Nanobody mutations against an archaeal transcriptional regulator

Target, an archaeal transcriptional regulator or one domain of it: MDGANNGKMQEERYAIDERRQVVDKILNALADKYNRLILTSTIDEPKSALQISKEHGIPASTVYRKLHMLEKDGLIKVDGSVIDNGKRYYLYKSNIKAINIIFTMNTLKVDVILNKDMKRSAYW

Starting nanobody: QVQLVESGGGLVQPRGSLRLSCAASGFTFSDATMSWYRQAPGKEREMVSTISGSSVIINYSDSVKGRFTISRDNAKNTVYLHMNSLKPEDTAVYYCNARTRRYNPWGQGTQVTVSS

Here is the predicted structure of the unmutated complex.
Amino acid sequence: MDGANNGKMQEERYAIDERRQVVDKILNALADKYNRLILTSTIDEPKSALQISKEHGIPASTVYRKLHMLEKDGLIKVDGSVIDNGKRYYLYKSNIKAINIIFTMNTLKVDVILNKDMKRSAYW
Amino acid sequence: QVQLVESGGGLVQPRGSLRLSCAASGFTFSDATMSWYRQAPGKEREMVSTISGSSVIINYSDSVKGRFTISRDNAKNTVYLHMNSLKPEDTAVYYCNARTRRYNPWGQGTQVTVSS
């Protein structure tokens, strides 16, 4: 590992492995039909887990599980909350607007376009 | 107690490099989106960079792209900002921020001064 050529080859392989893991996480997330429904339905309007469950016929426990993983990956974010009958319900909005996937011979690229419609709220 | 503590700021010459650290405690660090913000005198606080809990999504402001790198070590509950090719315009107090379900805590900040 310590030679200049050996160190360069190890660093290049290490970088490829890290990028493949990130790409794999994004592809796995998109392969799930519920994740796609959750993301696409929350691009323009933040929604609660129960609203998503009702709108798409997905069991609420499943929606909460999908939201947890999507949030940890940063593909969705909490964008507010509402109070209903004394309970707080968090609203989720997609953090992504589009994902470009290019798969060719010897190439797999994933480009994420962030959903930046909420930048105006940074003024207060 | 929820706490974010920045360190690593200081005085540096133009084109120099600096690494900021932010140690977190009191919440589940690996679930939180971590961010660096900065505020120069007389200016509004602005986002510098963000990194999701699993590091899948990383974002940079246009002013720092290609010069700054955000990273995190979830085993040490620490987020870093590696700043390269520093300019006088980068002079500011740098703040660490976490986004969690219950809290959006801020650190007290660390001063970065790039002499001209």

The starting nanobody's CDR2 lay against the target's helical residues Lys25, Ile26, Lys72 and Asp73, loop residues Gly74 and Leu75, and strand residues Val112 and Leu114. CDR1 also reached Lys72, while CDR3 met Glu71, Val78 and Tyr92. All structures and binding effects here were computed, and none was measured.

Numbering is sequential along each chain rather than by an antibody scheme. Mutated residues are the nanobody's, and the partners they touch are the target's. Each candidate was compared with the parent sequence, the best design up to that point.

The first candidate had leucine in place of Ser52, a CDR2 residue that hydrogen-bonded to the backbone of Asp73. It was predicted to bind more weakly, and no reliable pose emerged. Leucine lacks the hydroxyl and may have been too large for the spot.

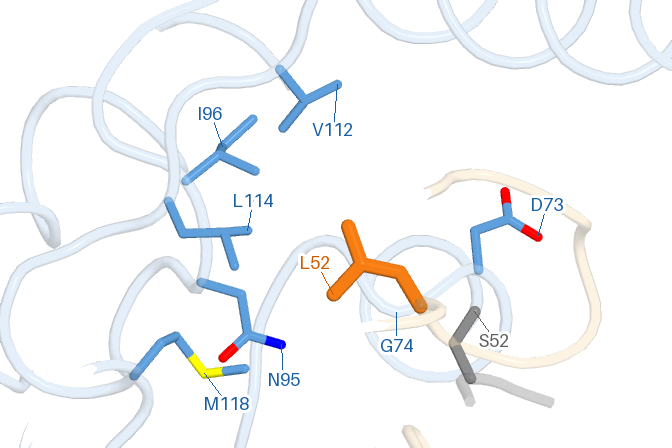
Leucine in place of Ser52 near Asp73 and Gly74, with the old side chain gray, the new one orange and target residues blue. Here and below, any dashes link polar atoms that lie close in one sampled model; the discussion ignores those that don't recur across predictions.

The next had threonine in place of Ser54 and aspartate in place of Val56, both in CDR2. Ser54 had hydrogen-bonded to Lys72 and Asp73, and Val56 had rested against Lys25, Ile26 and Asp73. Computed binding went down, and the pose was uncertain. A carboxylate beside Ile26 and the acidic Asp73 was a plausible cause, though it was not tested alone.

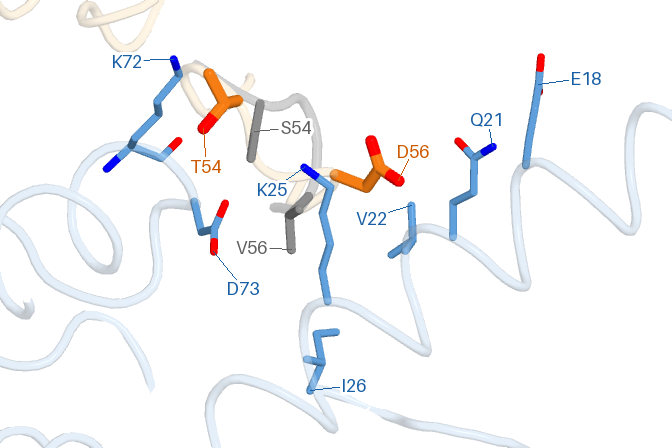
Threonine in place of Ser54 and aspartate in place of Val56, laid onto the earlier pose near Lys25, Ile26, Lys72 and Asp73.

Leucine in place of Asn59 changed a CDR2 residue that lay against Leu114. This mutation was expected to enhance affinity and entered the parent sequence. The pose shifted, and Leu59 touched Ile16 and Trp124 as well as Leu114. The nanobody's Thr50 also met Trp124, and its Trp106 met Tyr123. Leucine probably suited this hydrophobic patch better than a polar amide did.

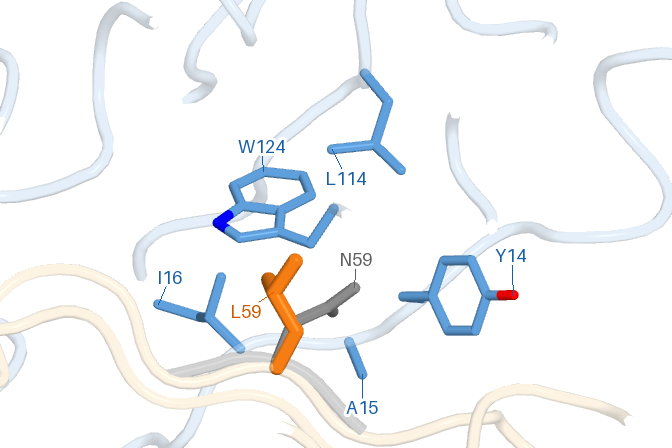
Leucine in place of Asn59 near Ile16, Leu114 and Trp124, with the old binder laid onto the new pose.

Phenylalanine in place of Ile57 was then paired with asparagine in place of Leu59. Ile57, in CDR2, had covered Gly74 and Leu75 and shared a backbone hydrogen bond with Asp73, while Leu59 had occupied the hydrophobic patch. Computed binding fell sharply, with no dependable pose. The pair undid the previous gain, and the ring may also have crowded the target's loop.

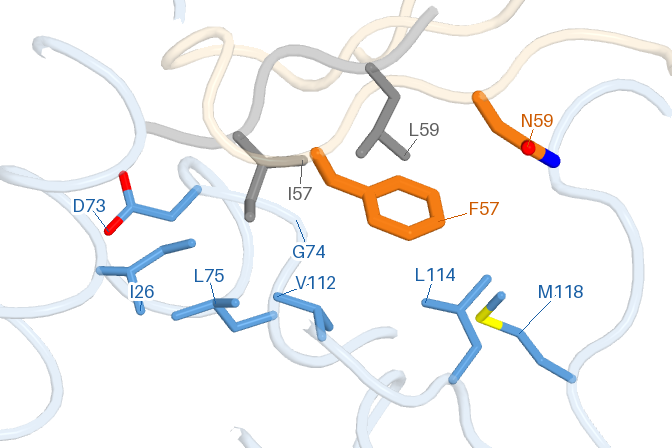
Phenylalanine in place of Ile57 and asparagine in place of Leu59, near Gly74, Leu75 and Leu114.

Another candidate combined threonine in place of Ser54, beside Lys72 and Asp73, with methionine in place of Ile57, over Gly74 and Leu75. It was predicted to bind more tightly, and both mutations were carried forward. The new residues kept the same partners, although one hydrogen bond to the Lys72 backbone disappeared, as did the contact of the nanobody's Trp106 with Tyr123. The contacts did not explain the gain or show which mutation supplied it.

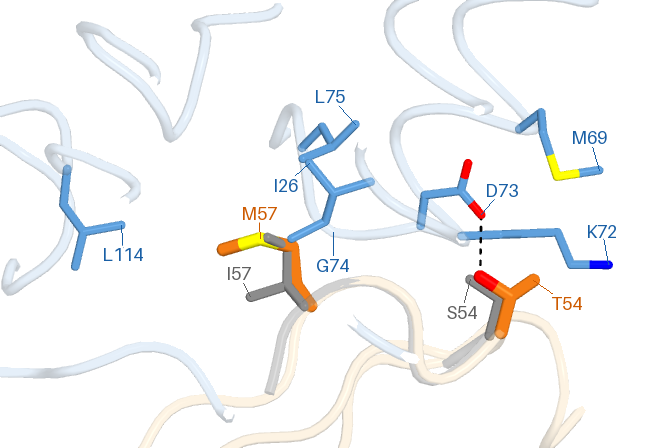
Threonine in place of Ser54 and methionine in place of Ile57, near Lys72, Asp73, Gly74 and Leu75.

Proline in place of Ser55 came with leucine in place of Ile58, both in CDR2. Ser55 had only grazed Val22 and Lys25, whereas Ile58 had leaned on Asp17 and Val22 and formed a backbone hydrogen bond with Asp17. The pair was expected to reduce affinity greatly, and no convincing pose was found. Proline may have distorted the turn, or leucine may have fitted poorly.

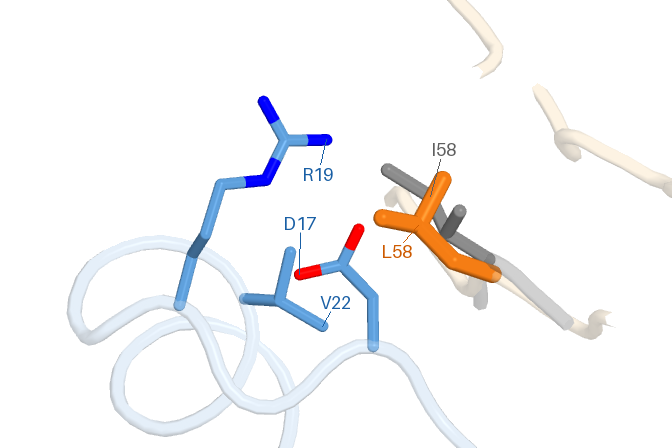
Leucine in place of Ile58, laid onto the earlier pose near Asp17, Arg19 and Val22.

Valine in place of Ile58 shortened the side chain facing Asp17 and Val22. Computed binding dropped. The pose moved and Val58 held no consistent contact. The nanobody's Leu59 left Ile16, and its Tyr60 lost hydrogen bonds to Ala15 and Asp17. In this parent, isoleucine's extra carbon apparently helped seat the whole segment.

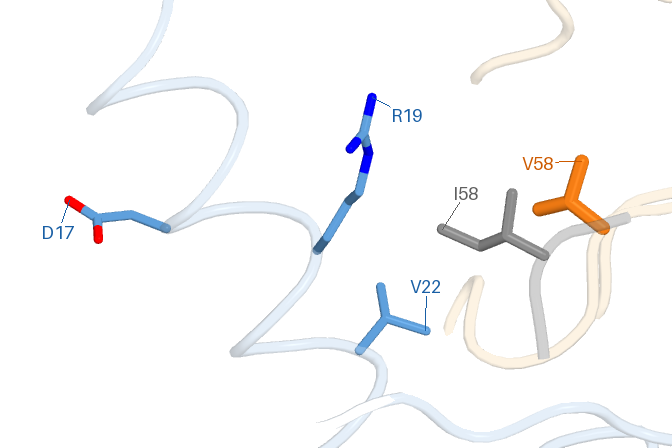
Valine in place of Ile58, near Asp17, Arg19 and Val22.

Aspartate in place of Ser55, at the fringe near Val22 and Lys25, was combined with lysine in place of Arg99, a CDR3 residue hydrogen-bonded to the Val78 backbone. Much weaker binding was predicted. Asp55 remained marginal, and Lys99 lay against Tyr123 without the bond to Val78. The nanobody also lost contacts from Ile58 to Val22, Tyr60 to Asp17 and Asp62 to Arg13. Lysine's shorter reach or the added acid could have been responsible.

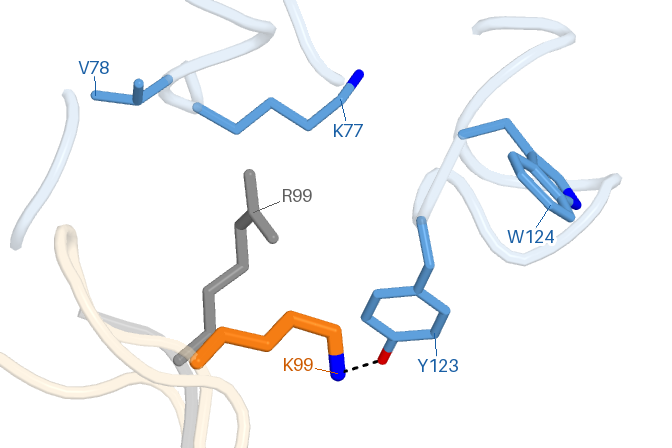
Lysine in place of Arg99, near Val78, Tyr123 and Trp124.

Tyrosine in place of Arg101 altered a CDR3 residue that formed a salt bridge with Glu71. It was expected to reduce affinity. Tyr101 settled against Tyr90 in a shifted pose, and the nanobody lost its Met47 contact with Tyr14 and its backbone bonds from Met57 to Asp73 and Ile58 to Asp17. Ring contact seemed a poor exchange for the charge pair.

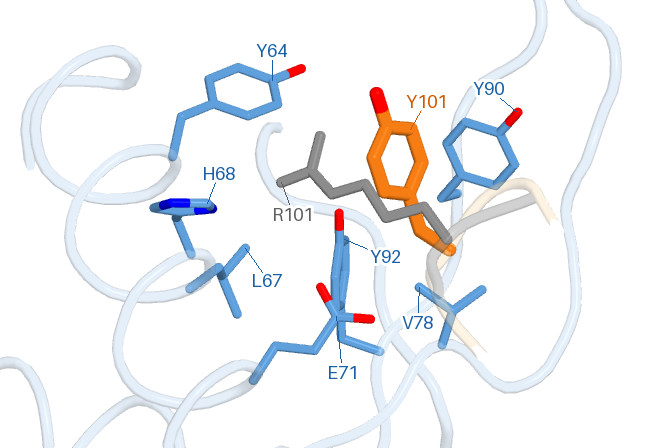
Tyrosine in place of Arg101, near Glu71, Tyr90 and Tyr92.

Glutamine in place of Ser52 lengthened a residue that touched Asp73 and hydrogen-bonded to its backbone. Computed binding went down steeply, and the pose could not be trusted. Since both polar glutamine and nonpolar leucine fared poorly here, limited room was the likely explanation.

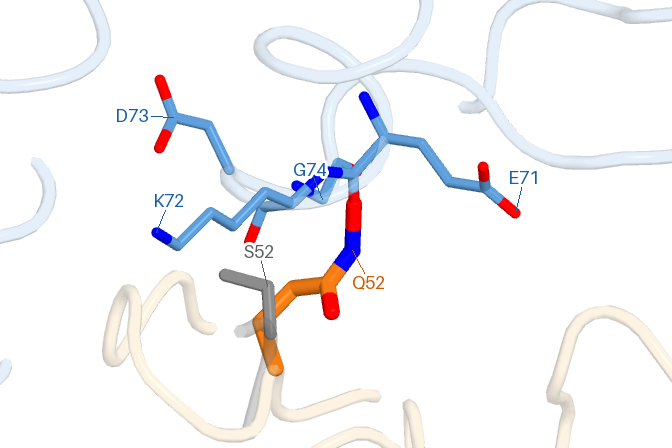
Glutamine in place of Ser52, near Lys72, Asp73 and Gly74.

Serine in place of Thr54 and asparagine in place of Leu59 restored two starting residues. Thr54 had engaged Lys72 and Asp73, and Leu59 had touched Ile16 and Leu114. This candidate was predicted to bind far more weakly. Ser54 kept its partners, but Asn59 scarcely reached Leu114. The pose shifted, breaking the CDR2 backbone bonds to Asp73 and Asp17 and the contact with Tyr14. Loss of the hydrophobic anchor was the likelier cause.

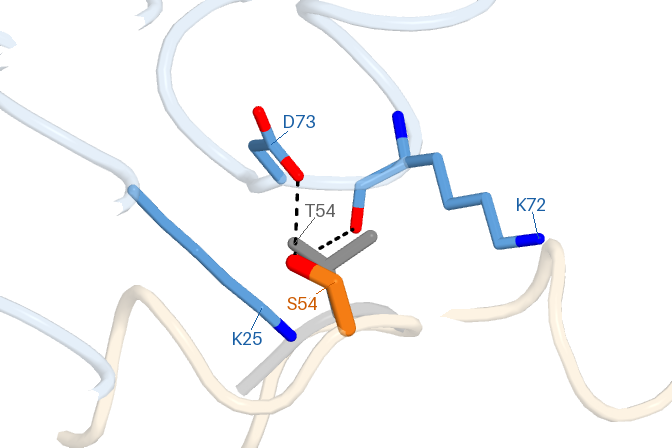
Serine in place of Thr54 near Lys25, Lys72 and Asp73, with the old binder laid onto the new pose.

The following candidate had alanine in place of Ser55, which brushed Val22 and Lys25, and phenylalanine in place of Val56, which sat on Lys25, Ile26 and Asp73. A large reduction in affinity was expected. Ala55 only skimmed Val22. Phe56 added Leu75, but the nanobody's Met57 and Ile58 lost their backbone bonds and Ile58 left Val22. The ring may have propped CDR2 away from the surface.

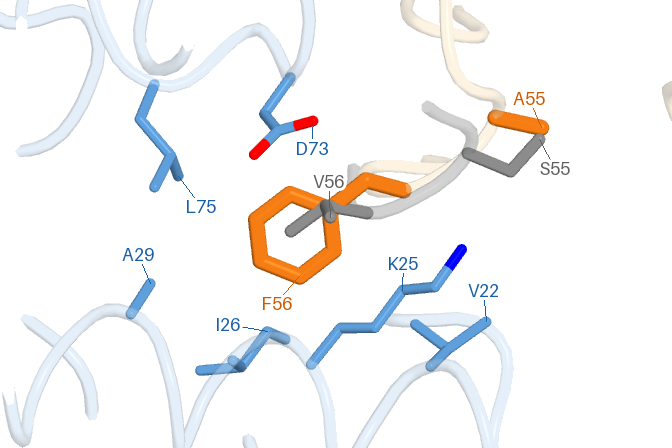
Alanine in place of Ser55 and phenylalanine in place of Val56, near Val22, Lys25, Ile26 and Leu75.

Tryptophan in place of Met57, over Gly74 and Leu75, was joined by leucine in place of Arg101, the partner of Glu71. Computed binding fell heavily and no credible pose remained. Leucine could not form the salt bridge, and tryptophan may have been too bulky, but the effects could not be separated.

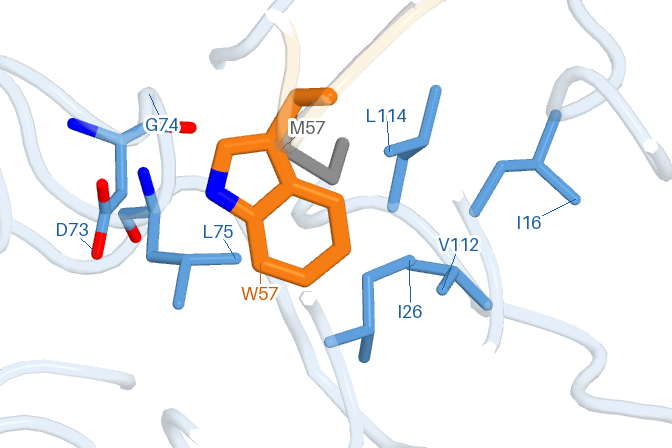
Tryptophan in place of Met57, laid onto the earlier pose near Asp73, Gly74 and Leu75.

In CDR1, glutamate in place of Ser30 was paired with histidine in place of Thr33. Ser30 had made only glancing contact with Lys72, as had Thr33 with Gly74 and Trp124. The pair was expected to enhance affinity and joined the parent sequence. Glu30 formed a salt bridge with Lys72. His33 lay against Lys72 and Trp124 and hydrogen-bonded to Trp124 and the Glu71 backbone, while the backbone of framework Ile70 gained a bond to Arg19. The longer side chains probably spanned gaps that the short ones had left open.

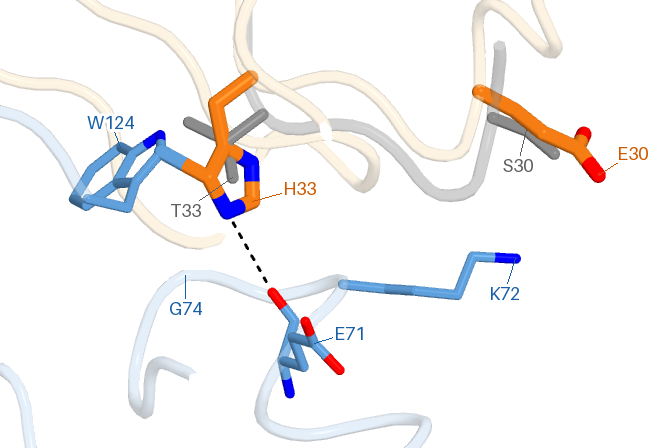
Glutamate in place of Ser30 and histidine in place of Thr33, near Glu71, Lys72 and Trp124.

Next came glutamate in place of Asp31, in CDR1, with tyrosine in place of Arg101. Asp31 had a salt bridge to Lys72, and Arg101 had one to Glu71 along with contacts to Tyr90 and Tyr92. The prediction was for weaker binding. Glu31 merely touched Lys72, Tyr101 rested on Val78, and the nanobody's Ile70 lost its bond to Arg19. The missing salt bridges offered a likely reason.

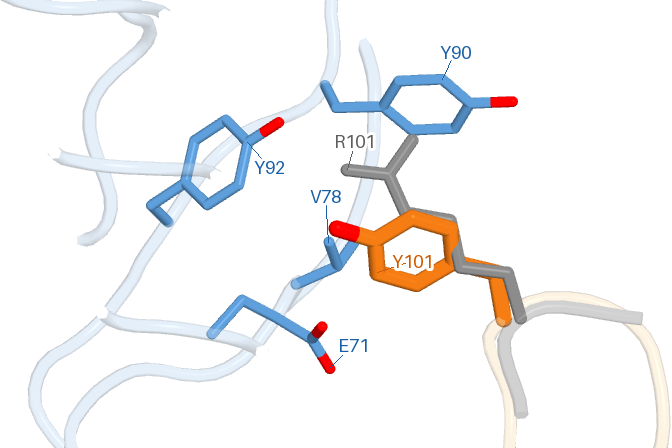
Tyrosine in place of Arg101, near Glu71, Val78, Tyr90 and Tyr92.

Serine in place of Glu30, which paired with Lys72, was combined with valine in place of Ile58, which faced Asp17 and Val22. Computed binding was essentially unchanged, and the parent sequence was kept. Ser30 hardly reached Lys72, but this time Val58 retained isoleucine's contacts. The nanobody's Thr50 gained a hydrogen bond to Trp124, and its Arg99 left Tyr123. His33 may have steadied the pose enough to tolerate both mutations.

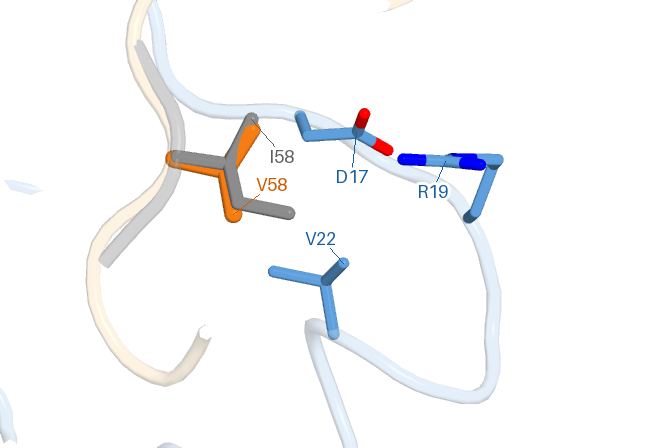
Valine in place of Ile58, beside Asp17, Arg19 and Val22.

Isoleucine in place of Met57 and serine in place of Leu59 changed the residues lying on Gly74 and Leu75 and on Ile16 and Trp124, respectively. The candidate was predicted to bind much more weakly. In a shifted pose, Ile57 added Val112 but lost the backbone bond to Asp73, and Ser59 only grazed Leu114. The nanobody's Glu30 moved against Lys72, but His33 stopped leaning on it, Ser52 on Asp73 and Met47 on Tyr14. Serine was probably too small and polar for the hydrophobic patch.

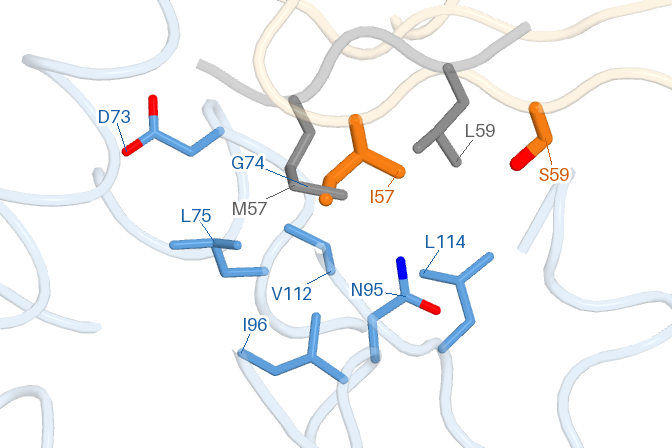
Isoleucine in place of Met57 and serine in place of Leu59, near Gly74, Leu75, Val112 and Leu114.

Asparagine in place of Ser55, loosely adjacent to Val22 and Lys25, came with isoleucine in place of Leu59, which bridged Ile16 and Trp124. Computed binding went down markedly. Asn55 stayed peripheral, Ile59 kept Trp124 but lost Ile16, and the nanobody's Arg101 picked up Val78. Leucine's shape may have mattered as well as its hydrophobicity, though asparagine could also have disturbed the turn.

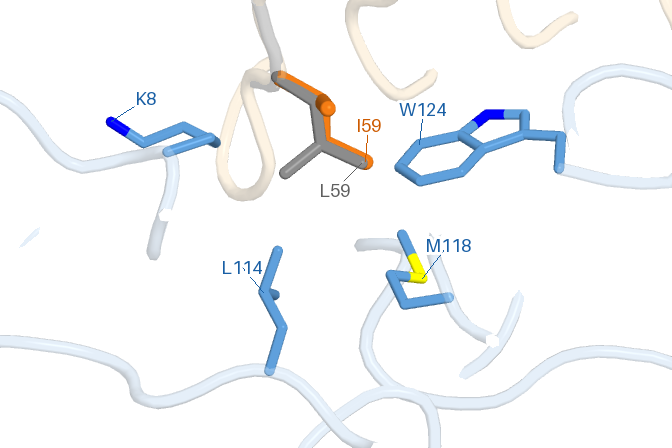
Isoleucine in place of Leu59 near Leu114 and Trp124, with the old binder laid onto the new pose.

The best design carried Glu30, His33, Thr54, Met57 and Leu59. Its modelled interface was confident, and it was predicted to bind far more tightly than the starting nanobody.

Final sequence: QVQLVESGGGLVQPRGSLRLSCAASGFTFEDAHMSWYRQAPGKEREMVSTISGTSVMILYSDSVKGRFTISRDNAKNTVYLHMNSLKPEDTAVYYCNARTRRYNPWGQGTQVTVSS

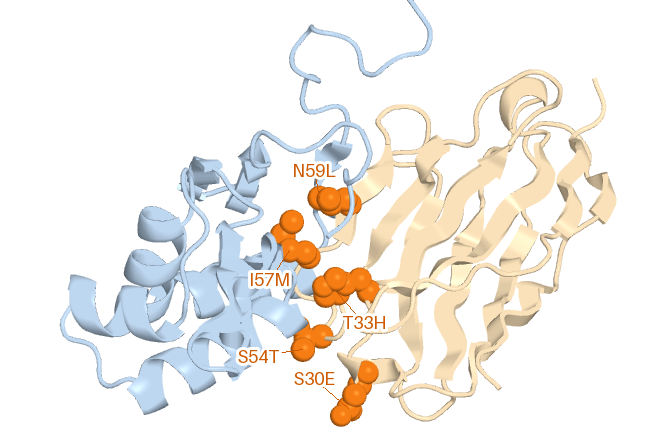
The whole final complex, with the target pale blue, the binder pale orange and side chains that differ from the start as orange spheres.

The predictions favored a nanobody anchored through CDR2, with backbone hydrogen bonds to the target's Lys72, Asp73 and Asp17 and framework contacts along its Arg13 to Arg19 stretch. The clearest preference was leucine at 59, against Ile16 and Trp124. Around it they favored a small serine at 52, a hydroxyl side chain at 54, and aliphatic residues at 56 to 58, namely valine, methionine and isoleucine. Valine at 58 was tolerated only in the later background. Beyond CDR2, they favored histidine at 33 between Lys72 and Trp124, aspartate at 31 facing Lys72, arginine at 101 facing Glu71, and retaining arginine at 99. Glutamate at 30 appeared optional.

The predictions argued against enlarging position 52 or giving up the charge at 101. They also disfavored candidates with polar residues at 59, an acid at 56, aromatic rings at 56 or 57, or any of the replacements tried for Ser55, although the evidence at 55, 56 and 57 came only from paired mutations.